# Binding the small nuclear ribonucleoprotein E

A tyrosine on a loop marked this site on small nuclear ribonucleoprotein E, a spliceosomal Sm protein from Protostomia. An 81-residue minibinder gathered side chains around it and paired its first two strands with the target's backbone. All structures and binding outcomes here were computed, and none was measured.

Target sequence: MAYQGANQKVQKVMVQPINLIFRYLQNRTRVSVWLYENVNTRIEGHIVGFDEYMNLVLADAAEVHVKRGTTKNVGTIMLKGDNITLIQSKEVPVAVPAATASSS

Starting binder and initial lead: GPPPKLLVALEKDGEGVIFFVPLEGLSNEKFRLLVSQFVDVIKDKFTKEQLEAIRDKLLEQAKGYPDLQKIIEEVFAKVLN

Folding the sequences together gives this model.
């Protein structure tokens, strides 16, 4: 199509928020969740549950202090959607060839 | 009316970010901090044209809040020049 030149403003980088969260749940993508009332602390973990209010359940969760980089494991935690300001994928999934996707 | 919010989700090359900030109930300084944190996360991941589109989406969502629109413009200007 004629619009498929390089990185023009028609490149679609915006997606539906709920669809992206669901994908993180399905793929067990580790996320960093930034909090509205505490900008110096983030919660990392993988999403094991969510609802239409953006409440999240994170497993293998860790509390990370931004400035010090210190980490405190907190296990499984529920985060209220109205306290969430940003959800960021923590790791870029590297496309692994199928021959190495499972351990031999 | 119901409290409006900034809400965008971005994805590029398998990396993603969802940004969520209410347009009411925050001081302008807190709002600026949150938008600045978002821009810091995305500024090196997206082209200038993509950043402009994201800014424009946030400005559209902030219609009716000119002080917040101004903050969005100022924060994005630092990375768009």
């Amino acid at each position: 199509m004629a619009y498929q030149g390089a990185n023009q403003k028609v490149q679609k980088v915006m997606v539906q928020p709920i669809n992206l969260i669901f994908r993180y749940l399905q793929n067990r993508t580790r996320v960093s969740v930034w909090l509205y009332e505490n900008v110096n602390t983030r919660i990392e973990g993988h999403i094991v549950g969510f609802d239409e209010y953006m409440n999240l359940v994170l497993a293998d969760a860790a509390e990370v202090h931004v400035k010090r980089g210190t980490t405190k494991n907190v296990g499984t935690i529920m985060l209220k959607g109205d306290n969430i300001t940003l959800i960021q994928s923590k790791e870029v999934p590297v496309a692994v060839p199928a021959a190495t996707a499972s351990s031999s | 009316g119901p409290p409006p919010k900034l809400l965008v989700a971005l994805e590029k090359d398998g990396e993603g970010v969802i940004f969520f900030v209410p347009l009411e109930g925050l001081s302008n300084e807190k709002f600026r901090l949150l938008v600045s944190q978002f821009v810091d996360v995305i500024k090196d991941k997206f082209t200038k044209e993509q950043l402009e589109a994201i800014r424009d989406k946030l400005l559209e969502q902030a219609k009716g809040y000119p002080d917040l629109q101004k903050i969005i413009e100022e924060v994005f200007a630092k990375v768009l020049n």

## 1. L26Y

The predicted effect of L26Y, in a binder loop, was neutral. Both side chains rested against target Y36. The tyrosine also formed a hydrogen bond to the backbone of target D82, which perhaps only repaid the cost of displacing water.

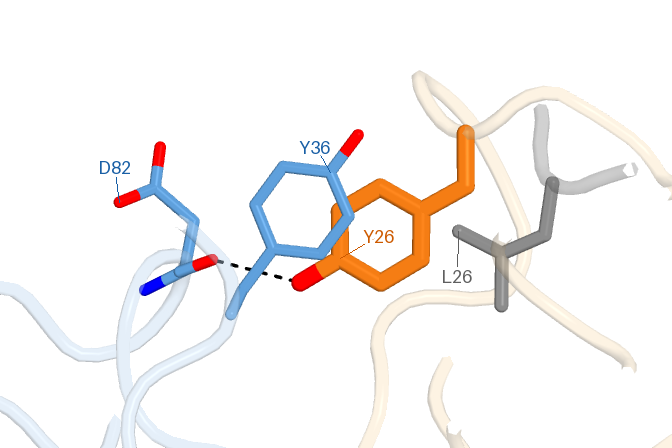
L26Y with target Y36 and D82, showing the old side chain in gray, the new one in orange and target residues in blue. Here and below, any dashes link polar atoms that lie close in one sampled model; the text counts only contacts that most of the models share.

## 2. A9W

A9W, in the binder's first strand, had a strongly negative predicted effect. Alanine had nestled against target V15 and P17, with a backbone hydrogen bond to V15. The mutant could not be placed reliably on the target, suggesting that tryptophan was too large.

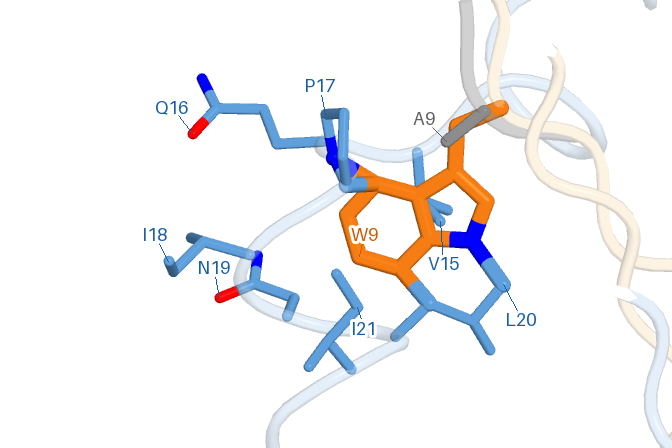
A9W with target V15, P17 and L20.

## 3. L10Y

One position along, L10Y left predicted binding about the same. Tyrosine kept leucine's contact with target M14 and also reached V13, but covering more nonpolar surface brought no evident benefit.

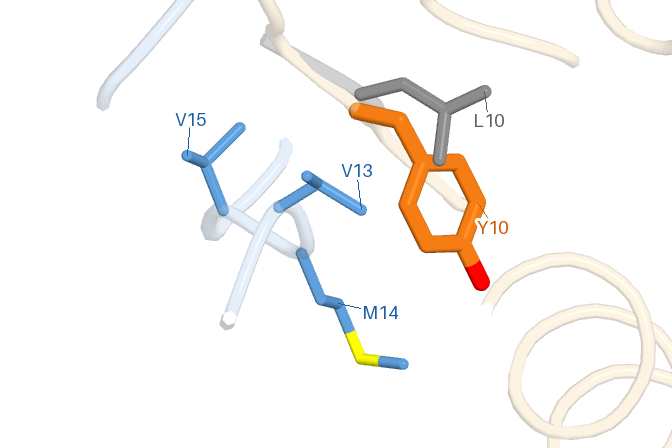
L10Y beside target V13, M14 and V15.

## 4. E15P

For E15P, in the binder's second strand, the predicted effect was negative. Glutamate had only grazed target S89, and proline merely brushed S89, E91 and P93. Next door, however, binder G16 lost a hydrogen bond to target S89, possibly because proline's ring constrained the backbone.

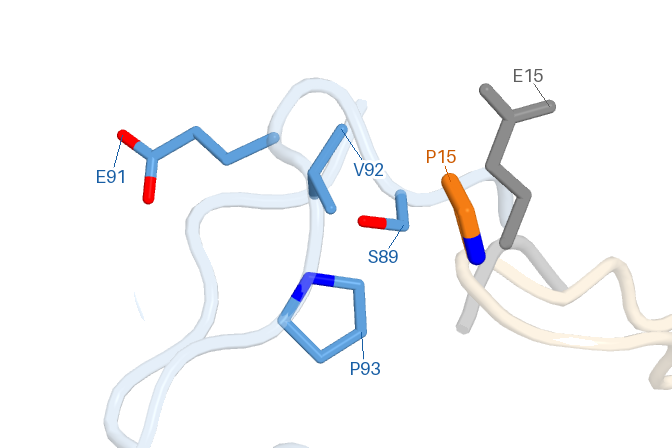
E15P near target S89, E91 and P93.

## 5. A9L

A9L proved sharply negative in the prediction. Where alanine had fitted against target V15 and P17, leucine yielded no trustworthy model of the complex. Its nonpolar character should have suited those neighbours, so size was the likelier problem.

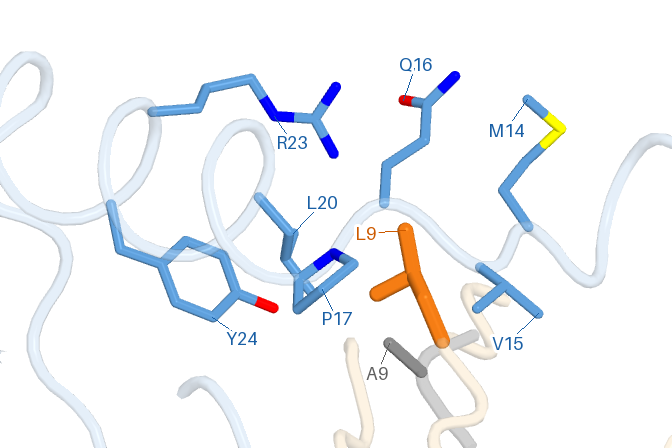
A9L among target V15, P17 and L20.

## 6. F46W

The loop change F46W made no appreciable difference to predicted binding. Either aromatic side chain lay against target V13, and the larger one found no additional partner.

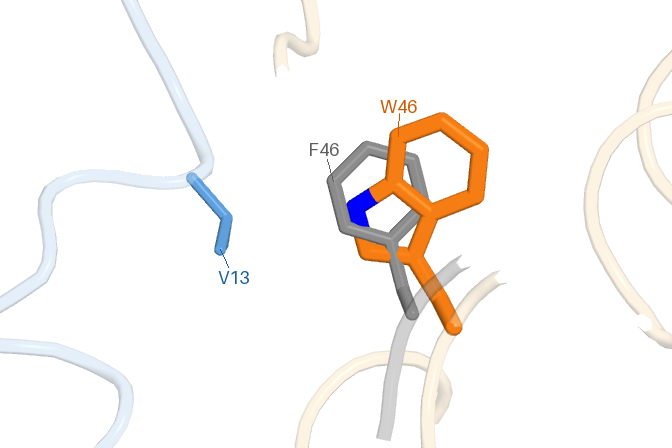
F46W next to target V13.

## 7. V17G

A negative predicted effect followed V17G in the second strand. Valine's packing against target L86 disappeared, and a new backbone hydrogen bond to target Y24 did not compensate. Glycine may also have loosened the strand, a conformation that valine favours.

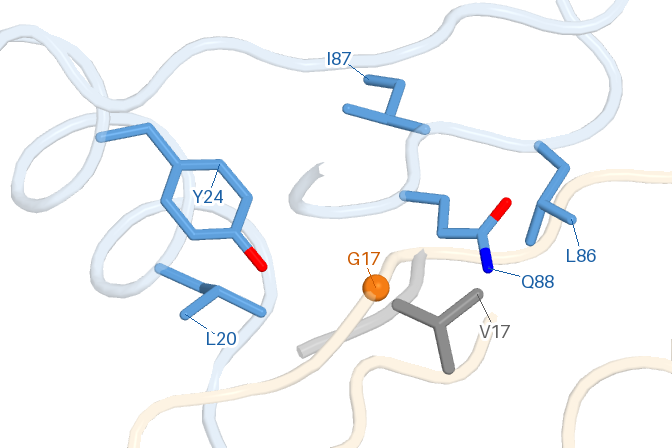
V17G with target Y24, L86 and I87.

## 8. G16H

At the adjacent position, G16H had a negative predicted effect. Histidine touched target L20, Y24 and E91 and hydrogen-bonded to Y24, while binder V41 gained contact with target L86. Backbone pairing with target S89 survived, but glycine's other backbone hydrogen bonds, to Y24 and S89, were lost. Those may have mattered more than the added packing.

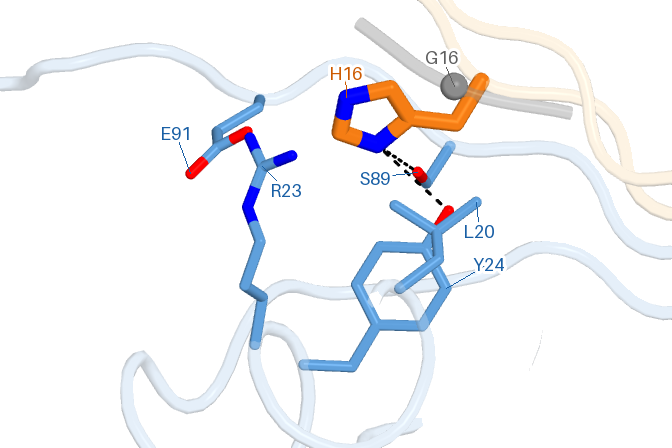
G16H amid target L20, Y24, S89 and E91.

## 9. V8I

The predicted effect of V8I, in the first strand, was positive, and this mutant became the current lead. Valine had scarcely reached target P17, whereas isoleucine settled against target M14. The extra carbon probably improved the nonpolar fit while preserving the branched shape that suits a strand. All later mutants carried V8I.

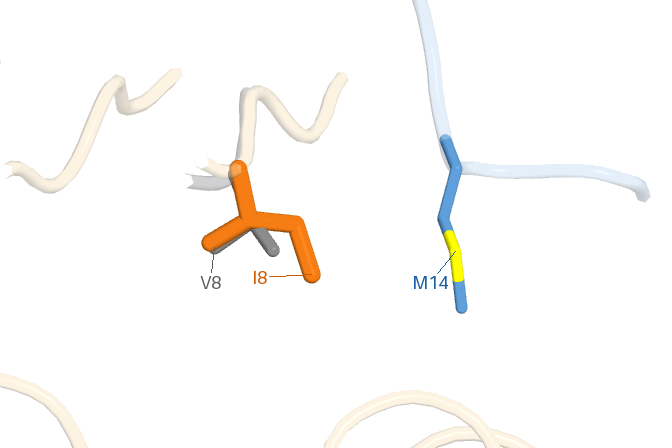
V8I beside target M14.

## 10. Q50E

Against the current lead, Q50E in the binder's second helix had a neutral predicted effect. Glutamate retained glutamine's contact with target V13 and added V10, but its charge formed no salt bridge.

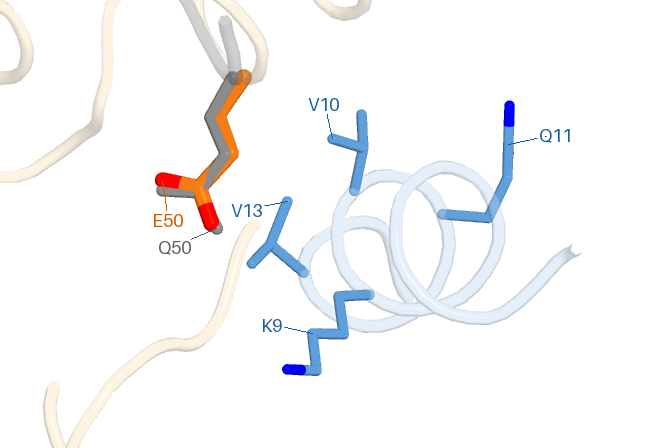
Q50E near target K9, V10 and V13.

## 11. L33F

L33F, in the binder's first helix, was predicted to bind about as well as the current lead. Leucine and phenylalanine each leaned on target V39, which seemed to accept either nonpolar shape.

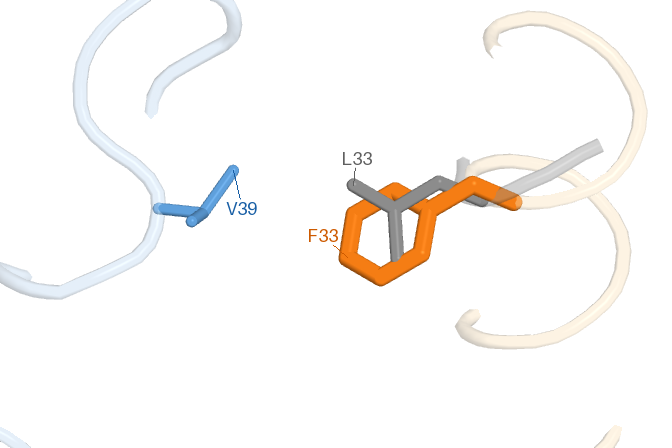
L33F alongside target V39.

## 12. A9Y

With A9Y, the predicted effect was large and negative. Tyrosine kept the backbone hydrogen bond to target V15 and the packing against V15 and P17. Elsewhere, binder L7 lost contact with target P17, and binder F20 with target I87, as though the ring had wedged the surfaces apart.

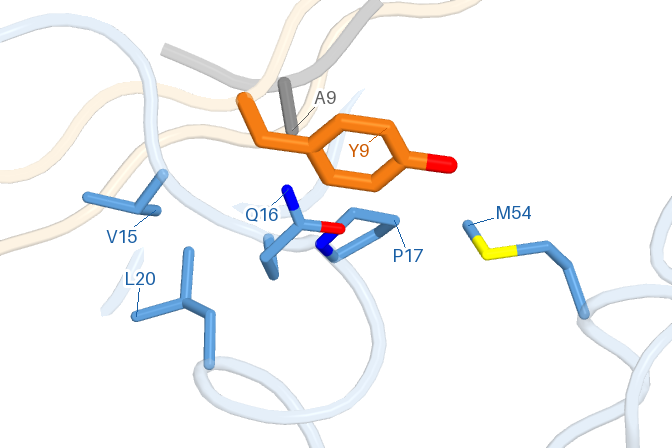
A9Y with target V15, P17, L20 and M54.

## 13. L10I

L10I was essentially neutral in the prediction. Isoleucine met target M14 as leucine had. Together with L10Y, this suggested that the position tolerated side chains of quite different shapes.

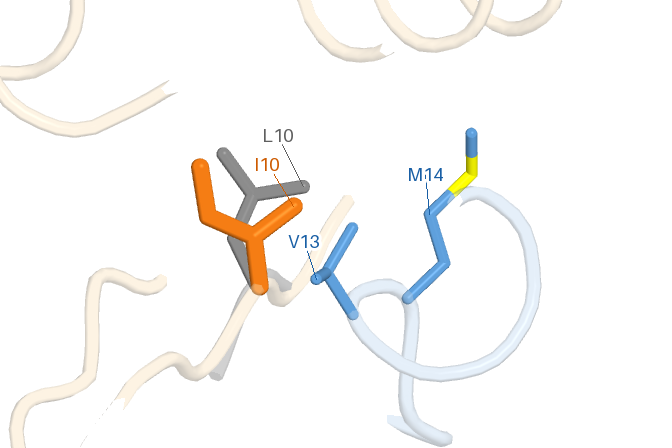
L10I next to target V13 and M14.

## 14. A9M

A9M produced a strongly negative predicted effect. The backbone hydrogen bond to target V15 held, while packing shifted from target V15 and P17 to P17 and L20. That shift alone hardly explained so large a loss, but every replacement tried here was bigger than alanine, pointing to a shortage of room.

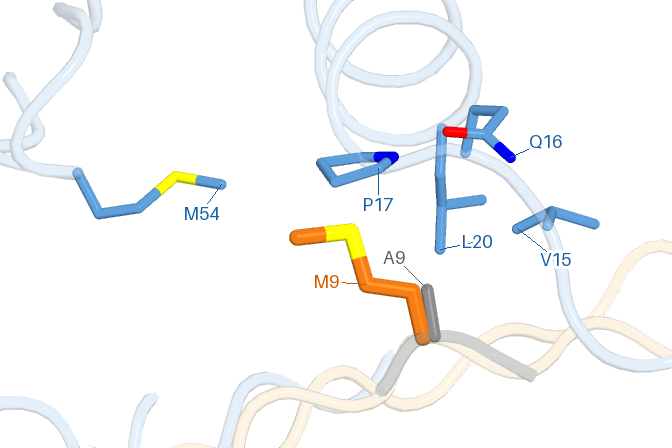
A9M among target V15, P17 and L20.

## 15. I18F

In the second strand, the predicted effect of I18F was severely negative. Phenylalanine kept the packing against target I21 and I87 and the backbone pairing with I87, but traded target L20 for P17 and M54. Binder F20 meanwhile lost contact with target M54 and I84, so the new ring may have crowded its neighbour. Relief of a like-charge approach between binder E15 and target E91 did not offset the loss.

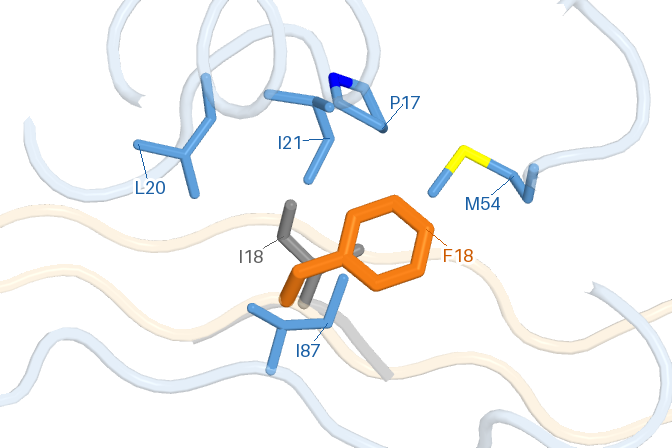
I18F with target P17, L20, I21, M54 and I87.

## 16. E11Q

Predicted binding held steady with E11Q in the first strand. A salt bridge to target R23 became a hydrogen bond, backbone pairing with target V13 persisted, and glutamine lay against target V15. Binder E15 also no longer sat close to the like-charged target E91. The charge at binder position 11 thus appeared dispensable when a polar contact remained.

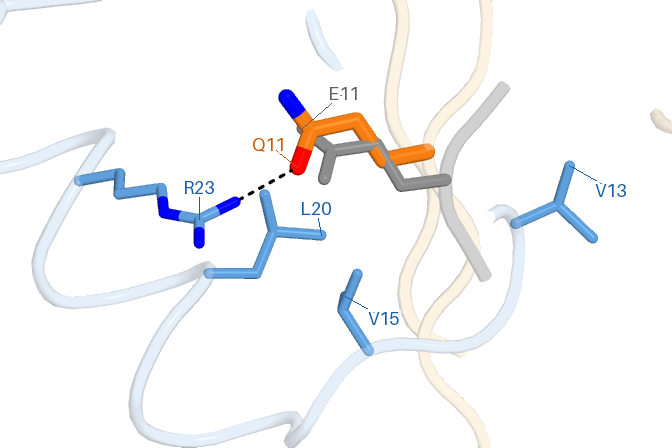
E11Q near target V13, V15 and R23.

## 17. F20Q

F20Q, in the second strand, had a positive predicted effect and was kept. Phenylalanine had packed against target M54, I84, T85 and I87. Glutamine gave up much of that packing but retained the M54 contact and backbone pairing with T85, and it formed hydrogen bonds to the backbone of target G81 and I84. Its amide probably satisfied polar groups that a phenyl ring could not.

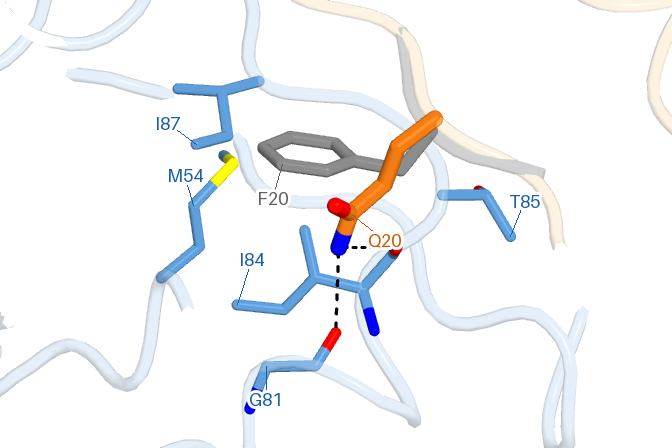
F20Q with target M54, G81, I84, T85 and I87.

## The resulting design

The best design was V8I+F20Q, whose predicted effect relative to the starting binder was strongly positive.

Final sequence: GPPPKLLIALEKDGEGVIFQVPLEGLSNEKFRLLVSQFVDVIKDKFTKEQLEAIRDKLLEQAKGYPDLQKIIEEVFAKVLN

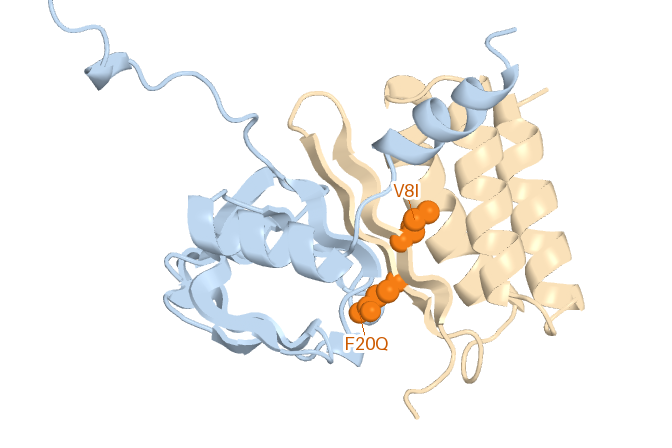
The final complex, with the target in pale blue, the binder in pale orange and the side chains changed by V8I+F20Q as orange spheres.

## What the target wanted

The predictions favoured two binder strands hydrogen-bonded to the target's backbone, the first at target V13 and V15, the second at target T85, I87 and S89. The first did best with isoleucine at position 8, near target M14, and a small alanine at position 9, against target V15 and P17. The second did best with glycine at 16, branched nonpolar side chains at 17 and 18, and glutamine at 20 to reach the backbone of target G81 and I84.

Binder positions 10, 26, 33 and 46 accepted the alternative nonpolar or aromatic side chains tried, and 11 and 50 took either glutamate or glutamine, all without predicted gain. The predictions disfavoured proline at binder position 15, histidine at 16 and loss of the side chain at 17. They weighed most heavily against added bulk at 9 and phenylalanine at 18.